# Nanobody variants against an acyl-CoA thioesterase

The target is an acyl-CoA thioesterase from Verrucomicrobiota.

Target sequence: MRDQPRGELVIQTIAMPKDTNANGDIFGGWVTSQMDLGSGILAAKTAHARVVTVAMEGMSFLEPVRVGDTVSCYARVEKIGRTSMTIPVEVWVTRHMTGEERRVTHGVFTLVAVDESGSPNLERRTNDRVRMKRPLQRFSASTI

Starting nanobody, numbered sequentially rather than by an antibody scheme: EVQLVESGGGLVQAGGSLRLSCVASGISLSSYILAWYRQPPGNERDWVATIVGDDEYYADSVKGRFTVSRDNAKNTLYLQMNSLEPEDTATYYCWDVQRNIWGQGTLVTVSS

Backbone model:
């Protein structure tokens, strides 16, 4: 049986020659950066707040990404803590030459909702149910 | 000016321990998200550990062996590294995640 992507599509792009090392291989670091960006998009949407990545765990690079591949990141919110979100991410490619779709990378990202200063929202560390601080939109001169 | 300066690296035999320090100037570390990364020779920079308030996160490769902590009175982030393996050989960097400020790094070499 063929696996299916899990989660929401958060990034779709094409792997380009500028993303390669000297041997023409797509950097694993570039792939990780796409996953980070995608997890951040979902986390920020979920929290309605600025987020920062604090952990990248269980990273598995199963197959190389090749120049010309369509690279698709799928993300889902697996768990919500007091200020944190656990977001599994899968990377799938559509191979340029064959159209074959394959999962090539997966990992688990932890992102934290932060205030404008970049500090964690510690007011949500009570024994109450999980909550994310969500700043009110402010258009005053003191905010901008 | 905001600066992060790592120290405590050196040569150690496998199974040994080291404690790295990262001293901040120009900012207070008490409220920020701080991380340790490492760059093995000829390789990309890898995440090691992050501290968020009292919460600690560790890469799978270092869980149970490394401990991140901070001392707010000394404005210092620490990484205690135990049961060191040759694969831990790298330049270790501290990182202020919010401000995107890196230290200069400290070299750890673990010999067989």

All structures and outcomes here are model predictions, so experiments might show different effects on binding.

## 1. Ser28→Asn

Q: Binder Ser28, in CDR1, has no lasting contact with the target. How does Ser28→Asn compare with the parent, meaning the best design so far?

A: The two are about level by the score, so the parent stays. Asn28 finds no steady partner either, although the pose shifts and binder Ile33 gains a contact with target Val112. Exchanging small polar residues here probably matters little.

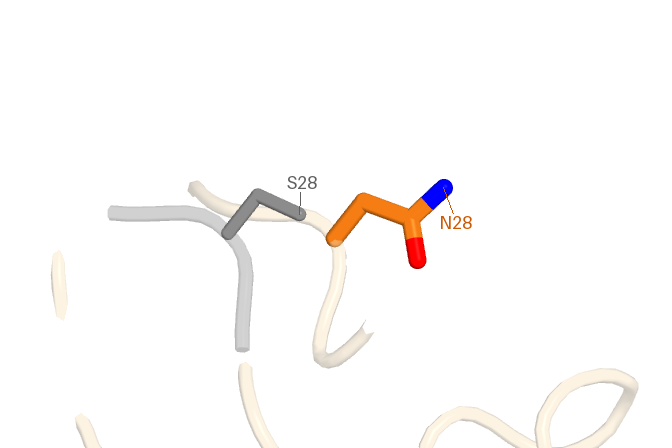
Ser28→Asn, with the old side chain gray and the new one orange; target residues, blue in these close-ups, are too distant to be drawn. These views use one predicted model apiece and draw its polar contacts as dashes; only those that persist from model to model count as bonds in the text.

## 2. Val52→Glu

Q: Binder Val52, in CDR2, rests against target Val54, Val112 and Pro120. What does Val52→Glu do?

A: It makes the variant far inferior by the score, and the change is dropped. The binder can no longer be placed reliably. A likely reason is the cost of stripping water from a carboxylate to set it against a nonpolar patch.

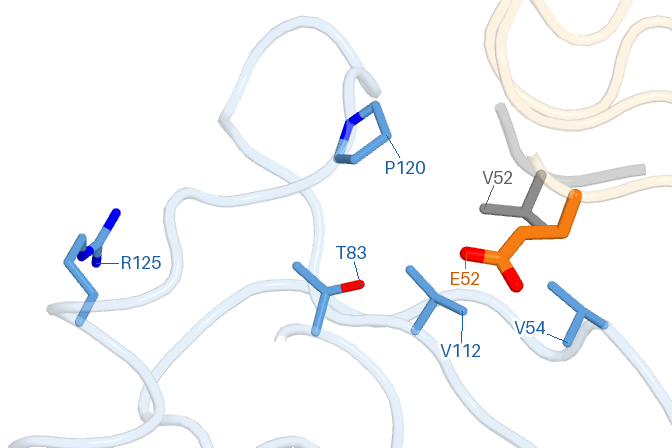
Val52→Glu with target Val54, Thr83, Val112, Pro120 and Arg125.

## 3. Ser31→Arg and Ile33→Phe

Q: In the binder's CDR1, Ser31 has no regular target partner, while Ile33 lies against target Val54 and Pro120. How do Ser31→Arg and Ile33→Phe fare together?

A: By the score, the pair is far inferior to the parent, which is retained. No dependable pose emerges. A rigid ring may fit poorly where isoleucine sat, but this variant cannot separate that effect from the added charge.

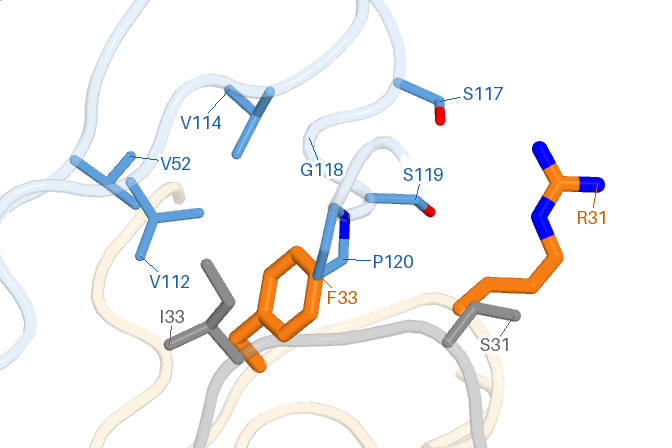
Ser31→Arg and Ile33→Phe laid onto the parent's pose, with target residues including Val52, Val112, Val114 and Pro120.

## 4. Tyr58→Gly

Q: Binder Tyr58, in CDR2, only grazes target Glu57. What follows from Tyr58→Gly?

A: The variant is inferior by the score and is set aside. Gly58 keeps the same marginal contact, so the contacts do not explain the loss. Glycine's flexibility may loosen the backbone beside binder Tyr57, which does lie on the target.

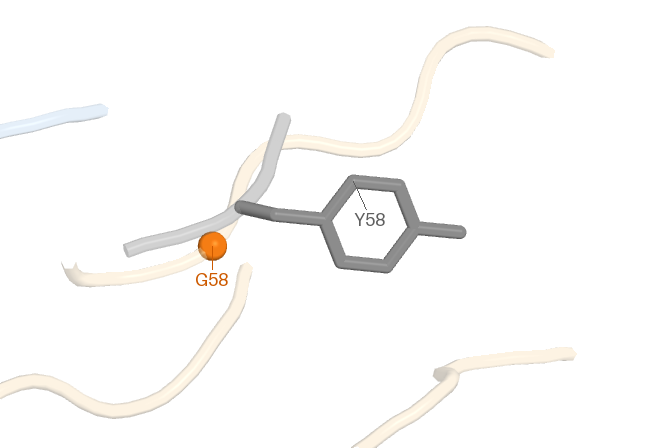
Tyr58→Gly, with no target residue near enough to be drawn.

## 5. Leu29→Phe and Gly53→Asp

Q: Neither binder Leu29, in CDR1, nor binder Gly53, in CDR2, touches the target consistently. What is the effect of Leu29→Phe with Gly53→Asp?

A: This variant is superior by the score and becomes the parent, carrying both changes forward. Neither new residue makes a steady contact that would account for the gain. Loop shape or longer-range electrostatics could contribute, and neither change can be credited alone.

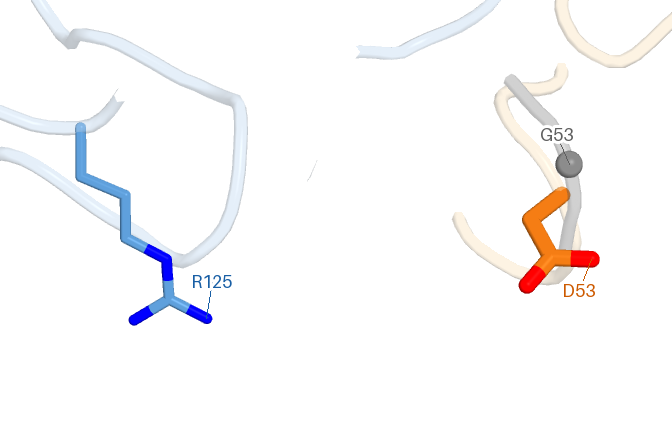
Gly53→Asp with target Arg125.

## 6. Ile33→Tyr and Val52→Tyr

Q: Binder Ile33, in CDR1, meets target Val54 and Pro120, and binder Val52, in CDR2, shares that valine. How does a variant with Ile33→Tyr and Val52→Tyr compare?

A: It is far inferior by the score, and neither change is kept. Its position on the target is uncertain. Two large rings converging on one valine plausibly crowd the interface, though either might be enough to disrupt it.

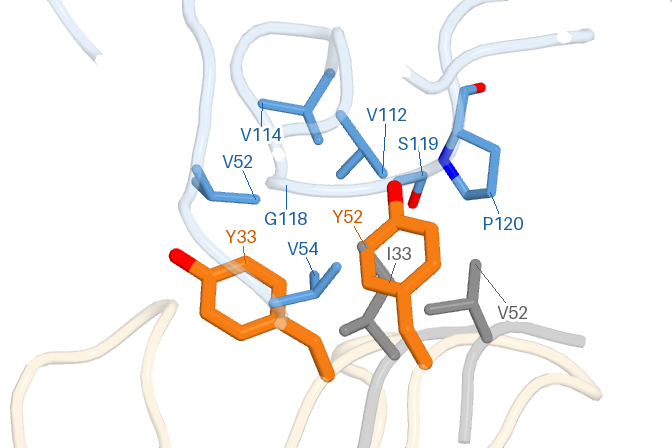
Ile33→Tyr and Val52→Tyr with target residues including Val52, Val54, Val112, Val114 and Pro120.

## 7. Ile33→Arg and Gln98→Glu

Q: Binder Ile33 contacts target Val54 and Pro120. Binder Gln98, in CDR3, leans on target Gly118 and hydrogen-bonds to its backbone. What happens with Ile33→Arg plus Gln98→Glu?

A: The score is about unchanged, and the parent remains. The pose, however, is different: Arg33 lies against target Val52 and hydrogen-bonds to the backbone of target Thr53, while Glu98 has no stable contact. The tie seems to reflect an alternative arrangement, so it does not show that arginine fits the original one.

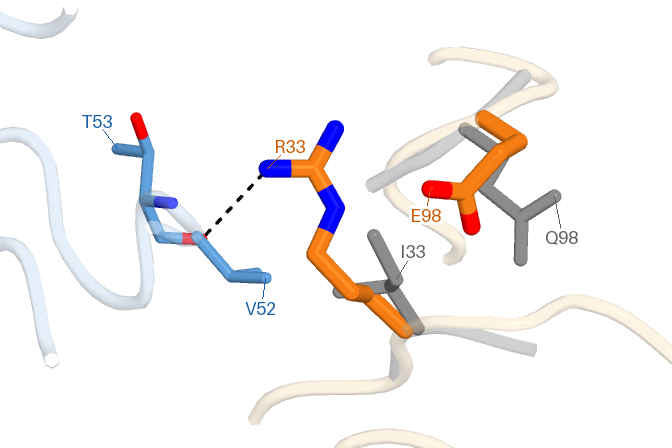
Ile33→Arg and Gln98→Glu, with the parent laid onto the new pose beside target Val52 and Thr53.

## 8. Tyr32→Arg

Q: Binder Tyr32, in CDR1, sits against target Pro120. Where does Tyr32→Arg leave the design?

A: It stands roughly even with the parent by the score, so the change is not adopted. Arg32 preserves the proline contact and adds a hydrogen bond to target Thr83. The bond may only repay the cost of ordering and partly dehydrating a long, charged side chain.

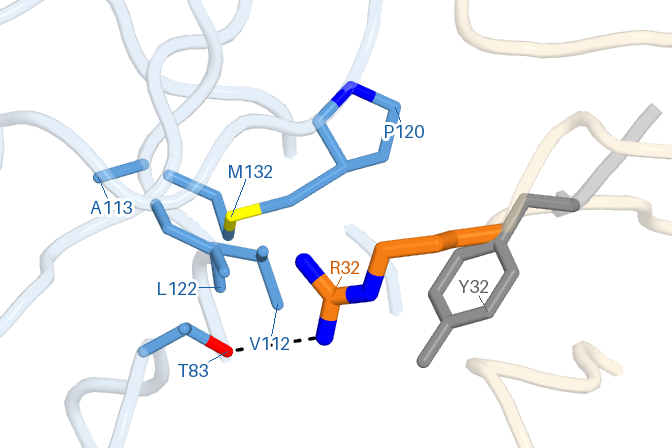
Tyr32→Arg with target residues including Thr83, Val112, Pro120 and Leu122.

## 9. Tyr58→Met

Q: Binder Tyr58 makes a glancing contact from CDR2 to target Glu57. How does Tyr58→Met perform?

A: Variant and parent are comparable by the score, and tyrosine stays. Met58 brushes the same glutamate just as lightly. Given the loss with glycine, this position appears to benefit from a substantial side chain, which need not be aromatic.

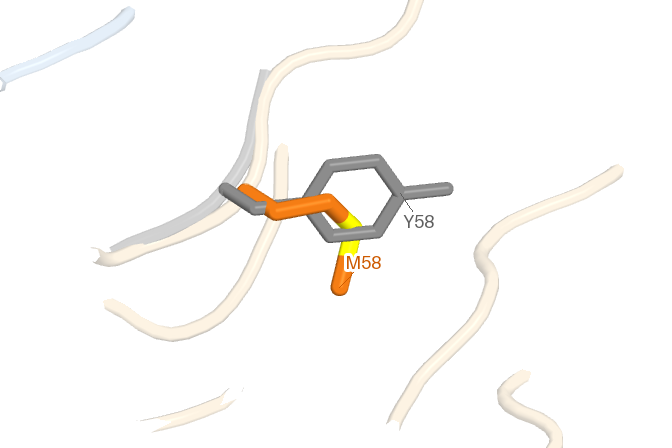
Tyr58→Met, with the parent laid onto the new pose and no target residue close enough to show.

## 10. Ile33→Val and Val52→Met

Q: Binder Ile33 and Val52 both touch target Val54, and Ile33 also reaches target Pro120. What comes of Ile33→Val with Val52→Met?

A: The result is far inferior by the score and is discarded. The prediction settles on no reliable pose. Both replacements are nonpolar, which suggests that shape matters as well as hydrophobicity. Valine could leave a gap, or methionine could be too long, but the two effects are not separated.

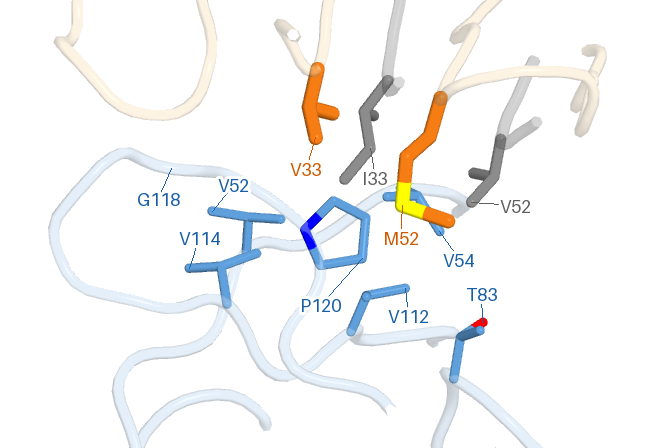
Ile33→Val and Val52→Met with target residues including Val52, Val54, Val112 and Pro120.

## 11. Ile33→Phe

Q: Binder Ile33 presents a branched side chain to target Val54 and Pro120. What does Ile33→Phe do alone?

A: By the score it is far inferior, so isoleucine is kept. The complex has no trustworthy geometry. Phenylalanine is therefore damaging in this parent without the Ser31→Arg of variant 3, probably because its broad ring cannot fit the space that isoleucine fills.

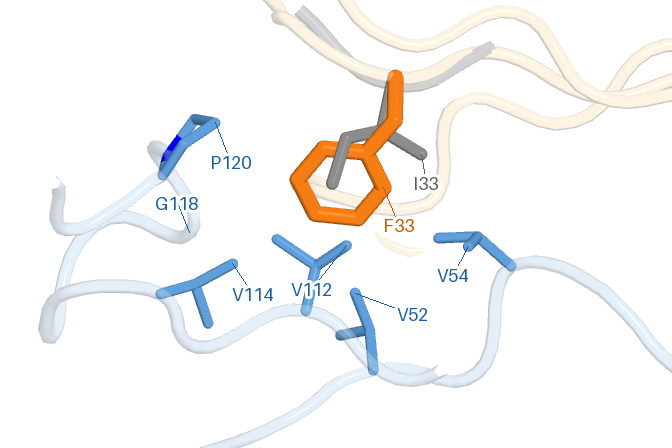
Ile33→Phe laid onto the parent's pose, with target residues including Val54, Val112, Val114 and Pro120.

## 12. Tyr32→Ala and Tyr57→Pro

Q: Binder Tyr32, in CDR1, touches target Pro120, and binder Tyr57, in CDR2, covers target Val54, Ala55 and Thr110. How do Tyr32→Ala and Tyr57→Pro fare?

A: Together they are far inferior by the score, and the parent stands. No clear binding arrangement is predicted. Two rings are lost, and proline also restricts the backbone and might distort CDR2. This variant alone cannot divide the blame.

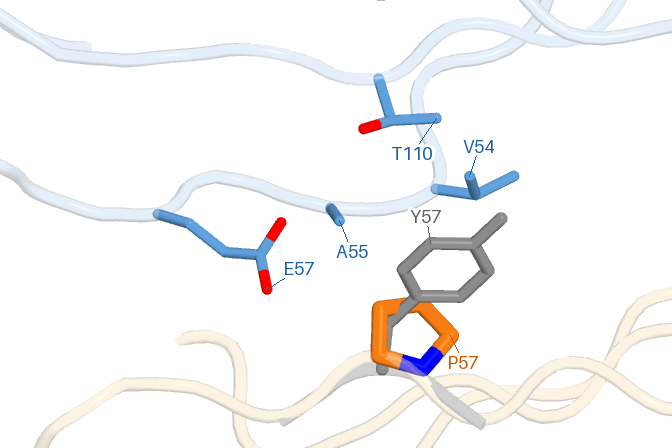
Tyr57→Pro laid onto the parent's pose, with target Val54, Ala55, Glu57 and Thr110.

## 13. Tyr32→Ser

Q: The ring of binder Tyr32 rests on target Pro120, in a loop. What is the outcome of Tyr32→Ser?

A: Superior by the score, this variant is the new parent. Ser32 has no persistent target contact, so no new interaction explains the gain. A small residue may let CDR1 and neighboring binder Ile33 settle more comfortably, which would fit the lack of benefit from bulky arginine. It also points to Tyr57→Pro as the likelier problem in variant 12.

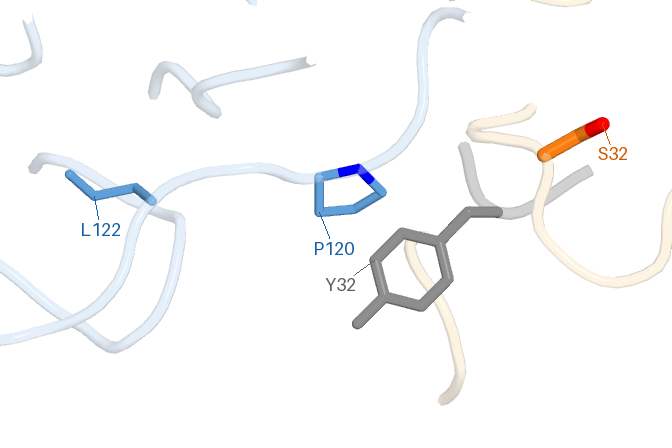
Tyr32→Ser with target Pro120 and Leu122.

## 14. Thr50→Ile

Q: Binder Thr50, in CDR2, presses against target Val54 and hydrogen-bonds to its backbone. How does Thr50→Ile compare?

A: The score puts it far inferior to the parent, and threonine stays. The binder's placement becomes unreliable. Isoleucine keeps the branching but is larger and has no hydroxyl, so it probably crowds the target strand while leaving a backbone group without its partner.

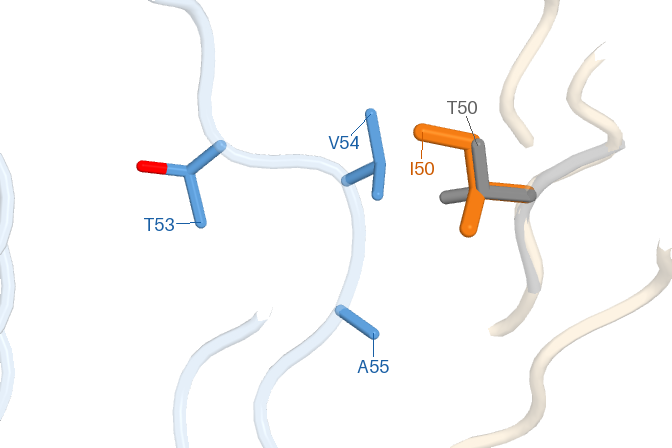
Thr50→Ile laid onto the parent's pose, with target Thr53, Val54 and Ala55.

## 15. Tyr57→Ala

Q: Binder Tyr57 spans Val54, Ala55 and Thr110 on the target's strands. What does Tyr57→Ala bring?

A: This variant is far inferior by the score and goes no further. It has no well-defined pose. Since alanine lacks proline's backbone constraints, the simplest reading of both variants is that the interface needs the broad packing surface of the tyrosine.

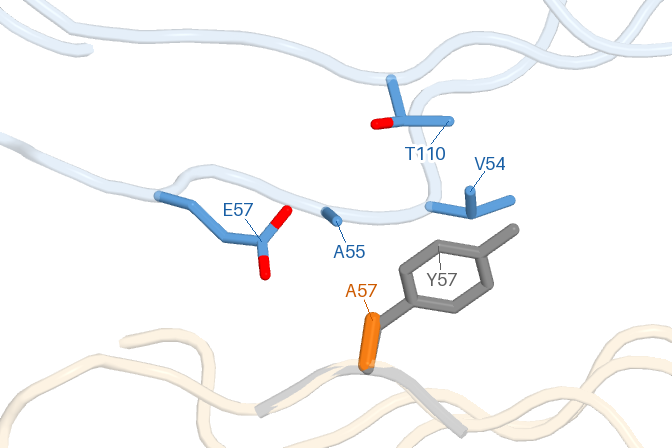
Tyr57→Ala laid onto the parent's pose, with target Val54, Ala55, Glu57 and Thr110.

## 16. Gln98→Ile

Q: In the current parent, binder Gln98 of CDR3 touches target Val114 and Gly118 and hydrogen-bonds to the glycine's backbone. What happens with Gln98→Ile?

A: The variant is superior by the score and takes over as parent. Ile98 still rests on target Gly118, but the hydrogen bond there is gone, and its own backbone now bonds to target Arg50. The branched, nonpolar side chain may favor a CDR3 shape that allows this bond, while costing less to remove from water.

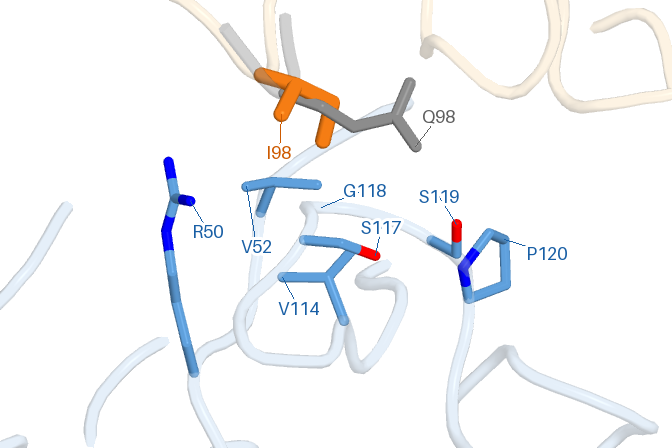
Gln98→Ile with target residues including Arg50, Val52, Val114 and Gly118.

## 17. Ile33→Lys

Q: Binder Ile33 now lies against target Val54 and Val112. How does Ile33→Lys fare?

A: Lysine is far inferior by the score, so the parent is unchanged. No pose is predicted with certainty, and burying a charge against valines is the likely obstacle. Arginine is tolerated here in variant 7, but in an earlier parent, alongside a second change and in a different pose.

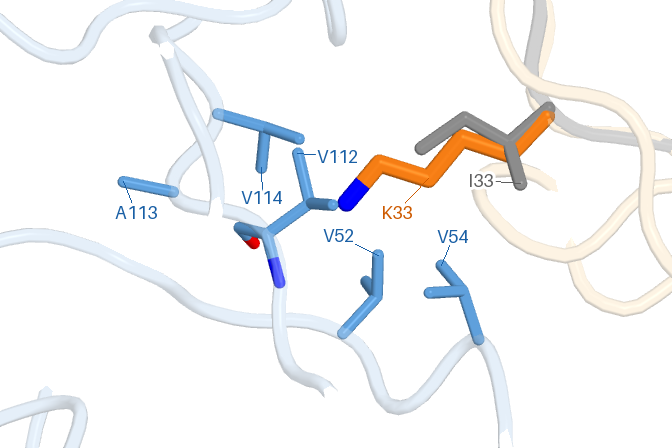
Ile33→Lys laid onto the parent's pose, with target Val52, Val54, Val112, Ala113 and Val114.

## 18. Asp53→Glu and Tyr58→Phe

Q: In the binder's CDR2, Asp53 now skims target Pro120, and Tyr58 just reaches target Glu57. What is the effect of Asp53→Glu with Tyr58→Phe?

A: By the score it is about a tie, and neither change is carried forward. Glu53 forms a salt bridge with target Arg82 and lies against target Pro120, while Phe58 keeps the faint glutamate contact. Competition from water may limit the bridge's value, or the changes may offset each other.

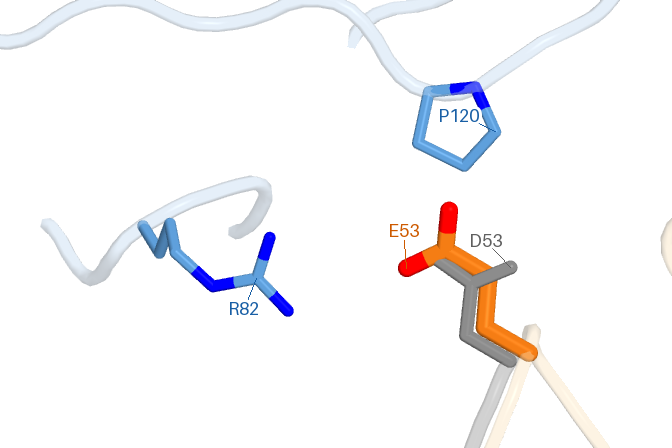
Asp53→Glu with target Arg82 and Pro120.

## What the predictions favor

The best design is variant 16, which carries Leu29→Phe, Tyr32→Ser, Gly53→Asp and Gln98→Ile. It is far superior to the start by the score, and its interface is predicted with confidence.

Final sequence: EVQLVESGGGLVQAGGSLRLSCVASGISFSSSILAWYRQPPGNERDWVATIVDDDEYYADSVKGRFTVSRDNAKNTLYLQMNSLEPEDTATYYCWDVIRNIWGQGTLVTVSS

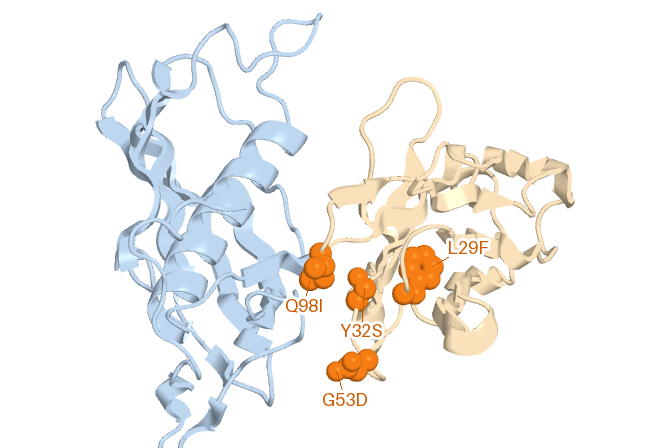
The whole final complex, with the target pale blue, the binder pale orange and the side chains that differ from the start as orange spheres.

The modelled interface centers on target Val54, which binder Ile33, Thr50, Val52 and Tyr57 all touch. The binder's framework extends it: Trp47 lies over target Ala55, Met56 and Glu57, Asp60 hydrogen-bonds to the backbone of target Gly58, and Lys63 forms a salt bridge with target Glu57. In CDR3, binder Val97 meets target Val52. These last four binder positions are never varied, so their preferences are untested.

The gains come from around the center. The predictions favor a small serine at binder position 32, a nonpolar isoleucine at 98, and Phe29 with Asp53 as a pair. Position 58 accepts other large side chains but does worse with glycine. Variants that add a hydrogen bond from position 32 or a salt bridge from 53 bring no clear advantage.

At the center, the predictions favor keeping the binder's branched aliphatic Ile33 and Val52, the small hydroxyl-bearing Thr50 that bonds to the target backbone, and the broad aromatic Tyr57. They argue against a ring or lysine at 33, glutamate at 52, resizing 33 and 52 together, trading the hydroxyl at 50 for nonpolar bulk, and removing the ring at 57.